# Antibody Fv variants against a bacterial MoaD/ThiS family protein

The target is a bacterial MoaD/ThiS family protein: MNIDVKLIGLFQTGRFKQEDRDYPFGTKVQDVFDDLCLPQQHFGAVLIEGVHAASDTVLVEGDRLVLLPFVDGG

The starting Fv, with heavy (H:) and light (L:) chains each numbered sequentially, is: VH: QVQLQQPGTDLVKPGASVKLSCKASGYIDDSVYFHWVKQRPGQGLEWIGNILLDIGLQNQNEKFKNKATLTVDKSSSTAYMHLSSLTSEDSAVYYCAIKGINLNYWGQGTTLTVSS VL: DIVMTQSQKFMSTSVGDRVSVTCKASQNVGDYVAWYQQKPGQSPKALIYSASTRFSGVPDRFTGSGSGTDFTLTISDVQSEDLTEYFCEQGKNFTSTFGGGTKLEIK

A model of the two together, with the target as the first chain:
């Protein structure tokens, strides 16, 4: 299953900005987050095809996933 | 150091529209949010909304959903706010600010005057 | 939505004193609070982020504290240039709200 993954801000450090990635069918957003070793304390928002989604959402072929960190200080 | 360039003043008639600009000079990461803030004379700060430079994702104060439209030009690192159907209540200083990781910079503001 | 209340619109103090400006959130905002100073005719200047962390170049006499719903900006050894207006701001969930402001005046 091919997923387009885009990382915003601090999630890019030591990783990538945007990349096509292969994951097994049944992969959830949280599984991608964990695979990328993203800091859970900075979990902010998830977009799938530009729409807000939950971390337990199951991904499908060709989804465009955007992971946004929650930033401090108002 | 990044500077935010806003036009100093704009004078418009009631019922008109205006497009305010906020240009970042120097290098900025596209992971920053441009924020817009209204301040009427002698009054406090009122948050209008923000827009993420990278993907144009917006968050907006519900009060302004029918008044203000936010856009961004990623290639020029410029944010825009379109204000429609202007009335005297829209006369204010409008600040833009960049907020990101360890960043909080403000422009000098645009003074908008709505008068016949 | 989240309301930030600065219950004291005006506070009187003297140079050299210690003063505390308070801000209360209508719901839990964690530590996603910033404090700003604004002098007449100028844009706001950020002092504190994440409730208690000073921005670079901000004097040590400015201290932020609190979490959840109750937040405080403390100014120790007040200077004459500190006699101006202060705003809190919450930034939880990618949106923002400002407090109504607190003006510090000479006693």
């Amino acid at each position: 299953m091919n997923i387009d993954v885009k990382l915003i801000g601090l999630f890019q450090t030591g990783r990538f900005k945007q990349e096509d990635r292969d994951y097994p069918f049944g992969t959830k957003v949280q599984d991608v987050f964990d695979d990328l070793c993203l800091p859970q304390q900075h979990f902010g928002a998830v977009l799938i095809e530009g729409v807000h989604a939950a971390s337990d959402t199951v991904l499908v072929e060709g989804d465009r996933l955007v992971l946004l960190p929650f930033v401090d200080g108002g | 150091q990044v500077q935010l360039q806003q036009p100093g003043t704009d004078l418009v008639k009631p019922g008109a529209s205006v497009k305010l600009s906020c240009k970042a000079s120097g290098y900025i990461d596209d992971s920053v949010y441009f924020h817009w803030v209204k301040q009427r004379p002698g009054q406090g700060l009122e948050w209008i909304g923000n827009i993420l430079l990278d993907i144009g994702l917006q968050n907006q104060n519900e009060k302004f959903k029918n008044k203000a439209t936010l856009t961004v030009d990623k290639s020029s690192s410029t944010a825009y706010m379109h204000l429609s159907s202007l009335t005297s209540e829209d006369s204010a200083v409008y600040y833009c600010a960049i907020k990101g990781i360890n960043l909080n910079y403000w422009g000098q503001g645009t003074t908008l005057t709505v008068s016949s | 939505d989240i309301v930030m209340t600065q219950s004291q619109k005006f506070m009187s103090t003297s140079v050299g004193d210690r003063v505390s400006v308070t801000c209360k959130a209508s719901q839990n905002v964690g530590d996603y609070v910033a404090w700003y100073q604004q002098k007449p005719g100028q844009s706001p200047k950020a002092l504190i982020y994440s409730a208690s962390t000073r921005f670079s170049g901000v004097p040590d006499r400015f201290t932020g504290s609190g979490s959840g719903t109750d937040f405080t900006l403390t100014i120790s050894d007040v200077q004459s240039e500190d006699l101006t207006e202060y705003f809190c701001e919450q930034g939880k969930n990618f949106t923002s709200t400002f407090g109504g402001g607190t003006k510090l005046e000479i006693k």

All structures and binding outcomes described here are computed predictions, and none has been tested by experiment.

## H:L57→F + L:G91→S + L:K92→P

Modelling suggests that H:L57→F + L:G91→S + L:K92→P enhances recognition of the target. In CDR-H2, H:L57 rests against target L47, whereas the larger phenylalanine also reaches target H52 and L68, a surface well suited to an aromatic ring. In CDR-L3, L:G91 only grazes target F70 and G74, while serine hydrogen-bonds to the backbone of target G73. Proline gives up most of the packing of L:K92 against target F70. Elsewhere, H:S31 gains a hydrogen bond to the backbone of target G9.

The individual contributions cannot be separated. All three replacements pass into the incumbent, the best design so far and the parent of the next variant.

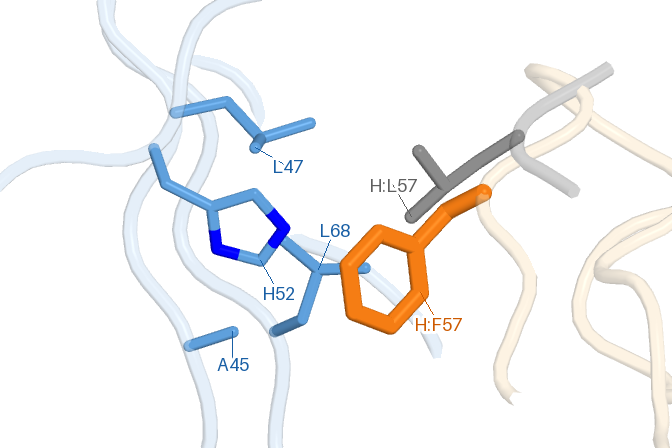
H:L57→F beside target A45, L47, H52 and L68, with the old side chain in gray, the new one in orange and target residues in blue. Dashes in these pictures mark polar contacts in a single prediction; a bond that most other predictions lack is treated as absent in the text.

## H:D54→N + L:Y49→N + L:S91→K

With H:D54→N + L:Y49→N + L:S91→K, the Fv is predicted to rank below the incumbent. Neutralizing H:D54 exchanges its salt bridge with target K6 for a hydrogen bond and some packing against target I8, and the bridge from H:D30 to target K17 also disappears. The light chain loses both the packing of L:Y49 against target G74 and the bond from L:S91 to target G73. Weaker charge pairing and a looser hold on the target's tail are both plausible causes, and the variant is set aside.

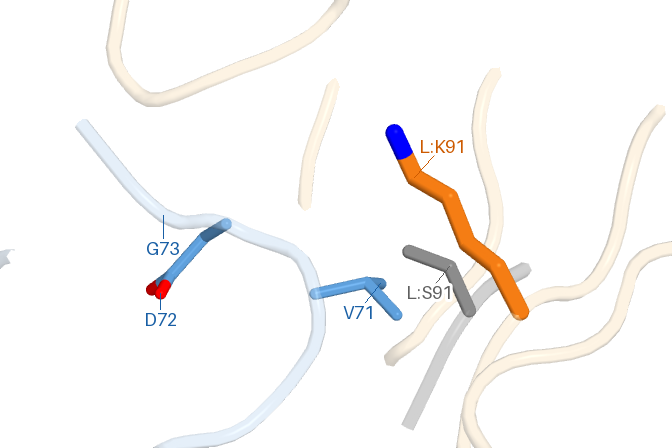
L:S91→K with target V71, D72 and G73.

## H:Y33→T + H:L103→M

If H:Y33→T + H:L103→M is applied, binding is expected to fall. Threonine loses the light contact between H:Y33 and target L68, while methionine brushes target G73 and G74, which H:L103 does not steadily reach. The hydrogen bonds from H:S31 and L:S91 to the target backbone are lost as well. The cost may therefore be indirect, arising from how neighbouring loops sit. The incumbent stands.

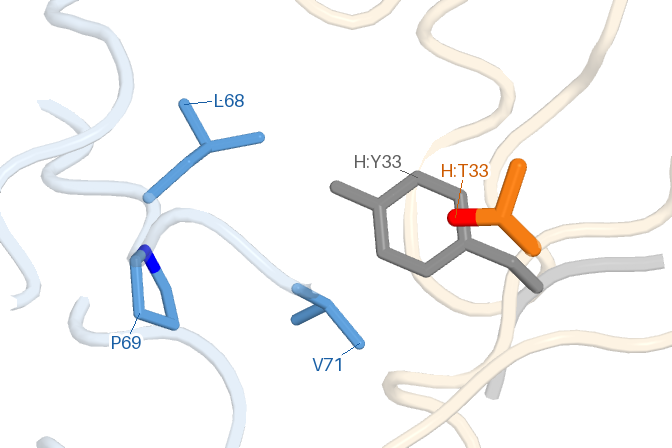
H:Y33→T with target L68, P69 and V71.

## H:G100→D + H:N102→Y

Variant H:G100→D + H:N102→Y behaves in the predictions as roughly equivalent to the incumbent. The aspartate keeps the glycine's marginal contact with target V71 and adds an equally faint one with target D72. Neither asparagine nor tyrosine at H:102 engages the target steadily. These larger CDR-H3 side chains seem to be tolerated because they remain peripheral, and neither is adopted.

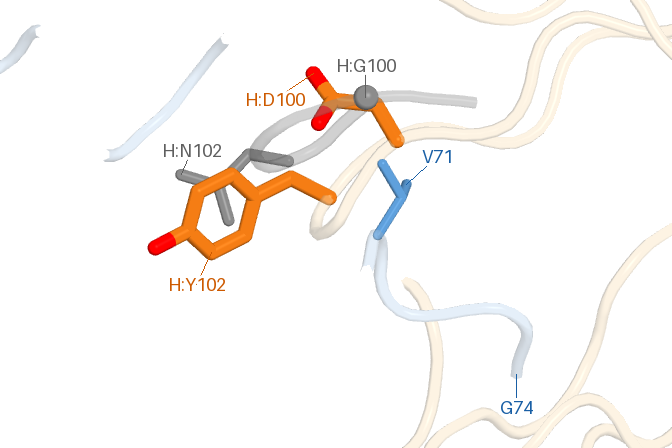
H:G100→D + H:N102→Y with target V71 and G74.

## L:S91→I + L:F94→Y

Against this target, L:S91→I + L:F94→Y is a worse predicted binder than the incumbent. Isoleucine lies against target G73 but has no hydroxyl to preserve the serine's hydrogen bond. L:F94 sits on target G44, A45, P69 and F70; tyrosine retains most of that packing and bonds to the backbone of target A45, L68 and P69. Meanwhile, H:S31 loses its bond to target G9. The new hydrogen bonds may not repay those lost and the cost of burying a hydroxyl, although either replacement could be responsible. Both are dropped.

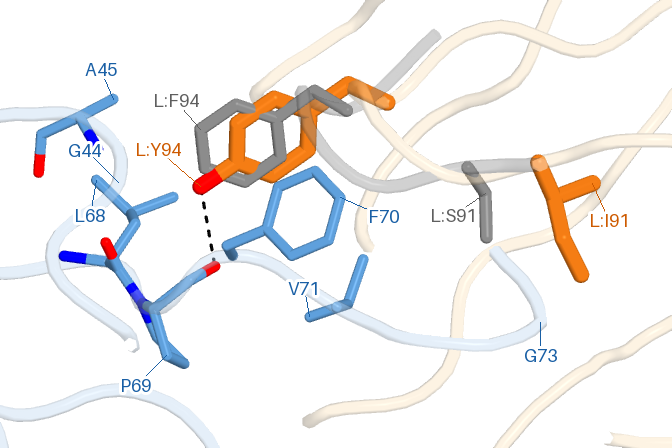
L:S91→I + L:F94→Y with target G44, A45, L68, P69, F70, V71 and G73.

## H:L52→R + L:F55→H + L:F94→E

The computed change in binding for H:L52→R + L:F55→H + L:F94→E is a large decrease. In the incumbent, H:L52 meets target I8, L:F55 covers target G74, and L:F94 occupies the patch around target P69. The variant cannot be placed reliably, so its contacts are unknown. Putting charged or polar groups at these nonpolar contacts probably sacrifices packing and adds a desolvation cost. The incumbent is retained.

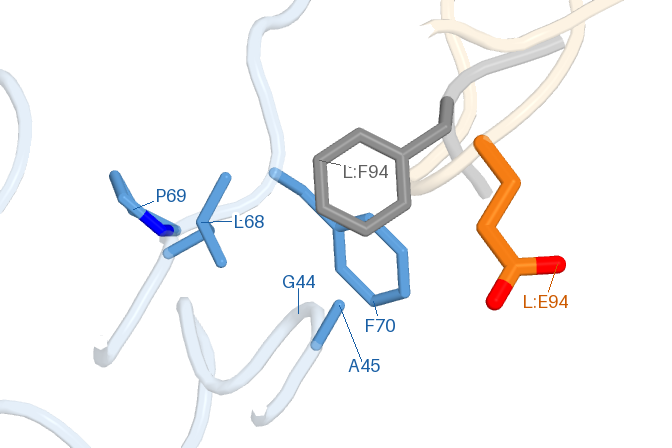
L:F94→E, laid onto the earlier design's pose, with target G44, A45, L68, P69 and F70.

## H:D54→Y

Modelling suggests that H:D54→Y severely hinders recognition of the target. The aspartate forms a salt bridge with target K6, and with tyrosine in its place no dependable binding arrangement emerges. Because this replacement stands alone, the effect belongs to H:54. A short, negative side chain appears to suit this site, consistent with the earlier decline of the variant containing H:N54, and the bulk of tyrosine may add to the penalty. H:D54 stays.

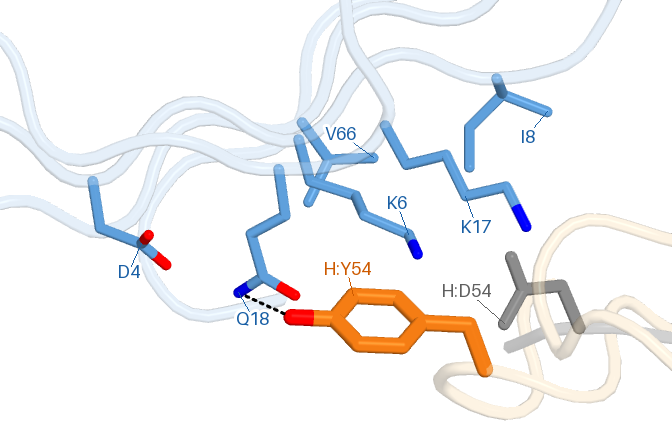
H:D54→Y with target D4, K6, I8, K17, Q18 and V66.

## H:I101→V + H:N102→G

With H:I101→V + H:N102→G, the Fv is predicted to rank above the incumbent. The shorter valine gives up the packing of H:I101 against target L10 and only skims target G74. Glycine, replacing an asparagine without a stable contact, forms a backbone-to-backbone hydrogen bond with target G74, while L:S91 loses its bond to target G73.

Glycine's conformational freedom may let CDR-H3 approach the target's C-terminus in a way that asparagine and tyrosine do not, though the valine could also contribute. Both replacements enter the incumbent.

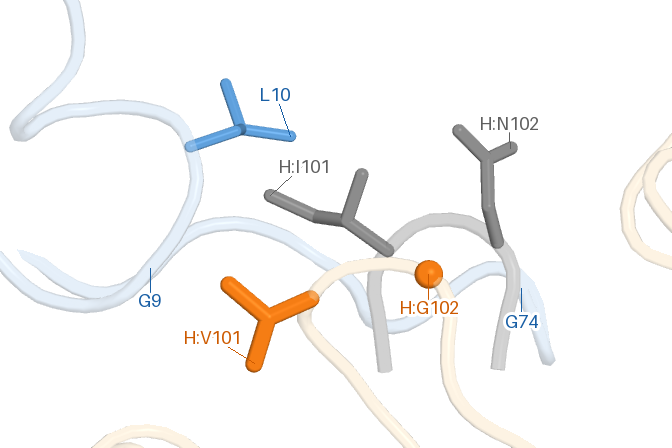
H:I101→V + H:N102→G with target G9, L10 and G74.

## H:S31→K + H:F57→S + L:Y32→F

If H:S31→K + H:F57→S + L:Y32→F is applied, binding is expected to drop sharply. In the incumbent, H:S31 hydrogen-bonds to target Q12 and the backbone of target G9, and H:F57 spans target L47, H52 and L68. L:Y32 bonds to the backbone of target Q41 while lying against target F70 and D72. No trustworthy complex is obtained for the variant. Removing the hydroxyls and the H:57 ring plausibly weakens several regions at once, and none of these replacements is kept.

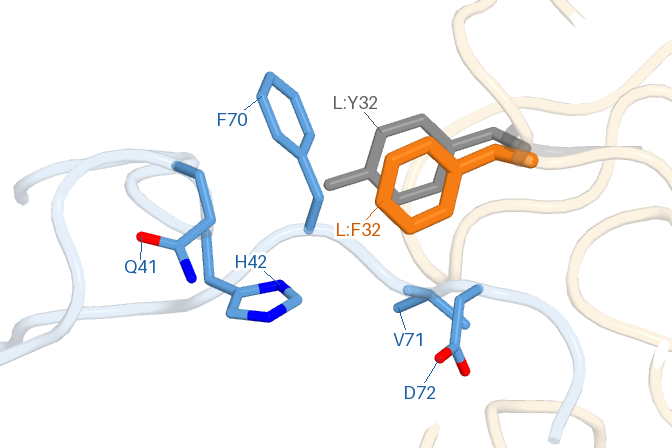
L:Y32→F, laid onto the earlier design's pose, with target Q41, H42, F70, V71 and D72.

## H:Y33→R + L:Y49→T

Variant H:Y33→R + L:Y49→T behaves in the predictions as a badly compromised binder. Arginine trades the tyrosine's packing against target V71 for contact and a salt bridge with target D72. Threonine scarcely reaches target G73 and G74, which the framework residue L:Y49 covers. Losses also spread along the tail: H:N104 no longer bonds to the backbone of target G73, L:Y32 leaves target D72, and L:F55 leaves target G74. The new charge pair apparently cannot compensate for this distributed fit, and the incumbent is unchanged.

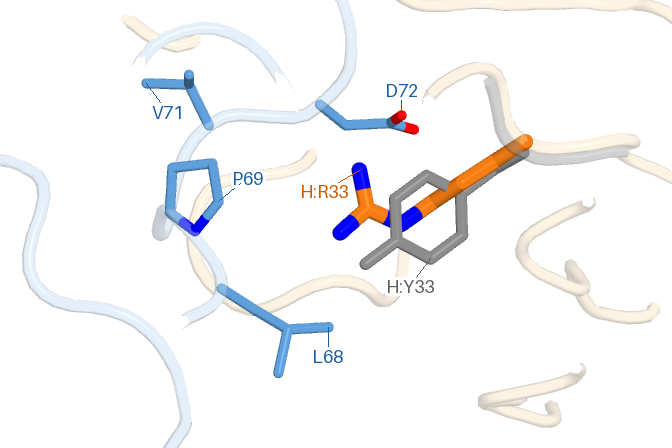
H:Y33→R with target L68, P69, V71 and D72.

## L:P92→K

Against this target, L:P92→K is a better predicted binder than the incumbent. Proline makes only glancing contact with target F70, and the restored lysine has no persistent target contact, so the contacts do not explain the gain. Release of proline's backbone constraint on CDR-L3 is one possibility. The lysine is carried forward, and the result suggests that the first variant may owe its gain to its other replacements.

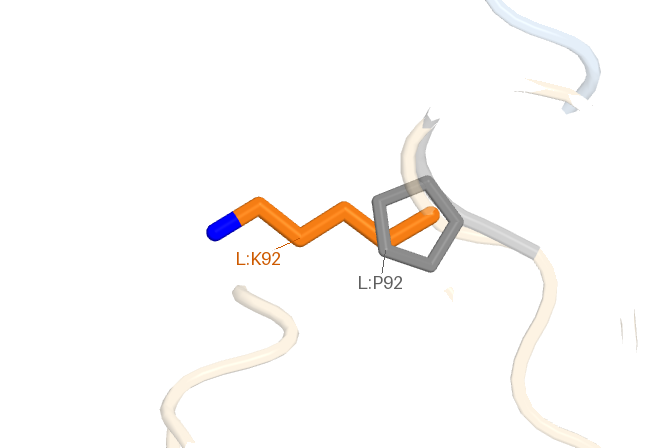
L:P92→K, with no target residue close enough to be drawn.

## H:S31→K + L:F94→W

The computed change in binding for H:S31→K + L:F94→W is a large decrease. H:S31 bonds to target G9 and Q12, and L:F94 now fits against target G44, A45, P69, F70 and V71. The variant has no reliably modelled position on the target. Both new side chains are larger and may crowd closely fitted sites. H:S31→K also appears in an earlier steep decline, but never alone, so its share is uncertain. The incumbent remains.

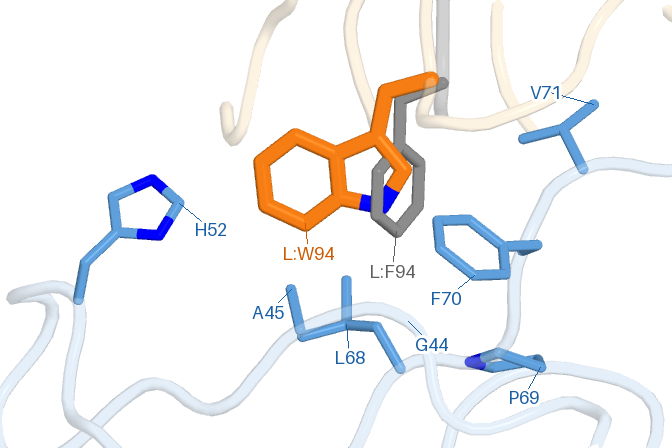
L:F94→W, laid onto the earlier design's pose, with target G44, A45, H52, L68, P69, F70 and V71.

## H:Y33→F

Modelling suggests that H:Y33→F hinders recognition of the target. Phenylalanine rests against target V71 just as tyrosine does, and L:Y49 even gains contact with target D72, so the contacts leave the decline unexplained. The hydroxyl may support local structure or solvation, an inference compatible with the threonine and arginine variants. Tyrosine is kept.

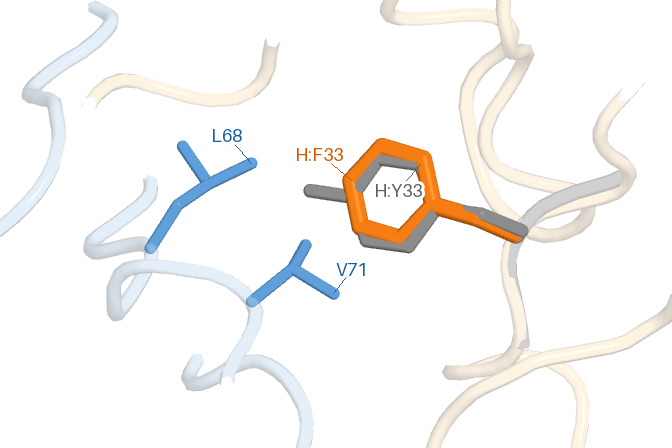
H:Y33→F with target L68 and V71.

## H:D30→E + L:S50→N + L:F94→V

With H:D30→E + L:S50→N + L:F94→V, the Fv is predicted to rank far below the incumbent. H:D30 pairs with target K17, L:S50 is at the edge of contact with target D72, and L:F94 covers the patch around target P69. The new contacts cannot be assigned because the modelled complex is too uncertain. Valine is probably too small to replace the ring, although the longer glutamate or the asparagine could also disturb the fit. The variant is discarded.

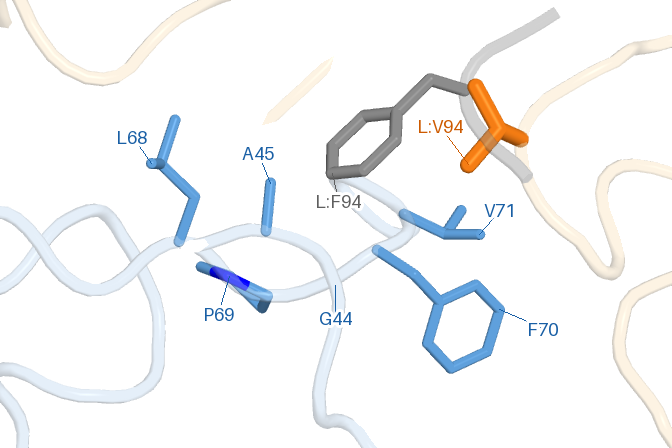
L:F94→V with target G44, A45, L68, P69, F70 and V71.

## H:D30→N + H:D54→Y

If H:D30→N + H:D54→Y is applied, binding is expected to fall steeply. The replacements remove the negative charges that pair with target K17 and K6, respectively, and no credible placement is found. Since H:D54→Y alone produces a large decline, the result says little about H:D30→N. Both aspartates are retained.

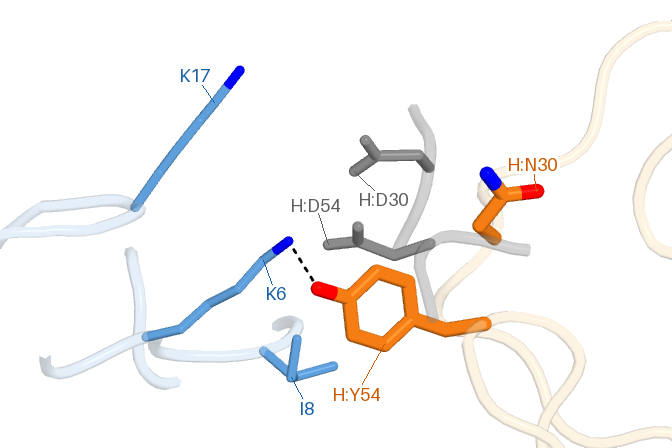
H:D30→N + H:D54→Y with target K6, I8 and K17.

## The resulting design and the target's preferences

The best design overall carries H:L57→F + H:I101→V + H:N102→G + L:G91→S, with L:K92 restored. Its interface is modelled with confidence, and its predicted binding is far better than that of the starting Fv.

Its sequence is: VH: QVQLQQPGTDLVKPGASVKLSCKASGYIDDSVYFHWVKQRPGQGLEWIGNILLDIGFQNQNEKFKNKATLTVDKSSSTAYMHLSSLTSEDSAVYYCAIKGVGLNYWGQGTTLTVSS VL: DIVMTQSQKFMSTSVGDRVSVTCKASQNVGDYVAWYQQKPGQSPKALIYSASTRFSGVPDRFTGSGSGTDFTLTISDVQSEDLTEYFCEQSKNFTSTFGGGTKLEIK

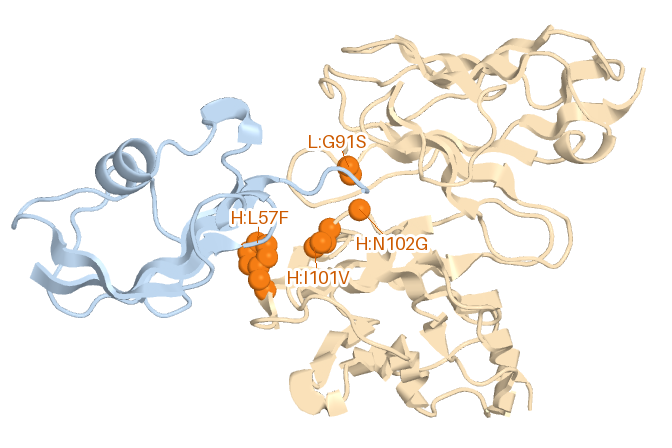
The whole final complex, with the target in pale blue, the binder in pale orange and side chains that differ from the start as orange spheres.

On the target's N-terminal side, the predictions favor short acidic side chains at H:54 and, less certainly, H:30, facing target K6 and K17. Alongside them, a small hydroxyl side chain at H:31 bonds to target G9 and Q12, while aliphatic H:L52 and H:I55 lie against target I8 and K6. Phenylalanine is favored at H:57, over target L47, H52 and L68, and at L:94, over target G44, A45 and P69 to V71. Every variant that alters L:F94 fares worse, though each also carries other replacements.

The target's tail, F70 to G74, appears best held by aromatic packing and hydrogen bonds to its backbone. H:Y33, L:Y32, L:Y49 and L:F55 supply the rings, with tyrosine preferred to phenylalanine at H:33. In the final model, H:N104 bonds to target G73, L:S91 bonds to target V71, and L:N93 rests against target F70. The predictions also favor valine and glycine together at H:101 and H:102, and lysine over proline at L:92.

They argue against replacing the H:54 acid with a bulky neutral residue. On the less direct evidence of combined replacements, they also disfavor enlarging the serines at H:31 and L:91, putting charges at nonpolar contacts, and giving up aromatic packing along the tail for an isolated salt bridge.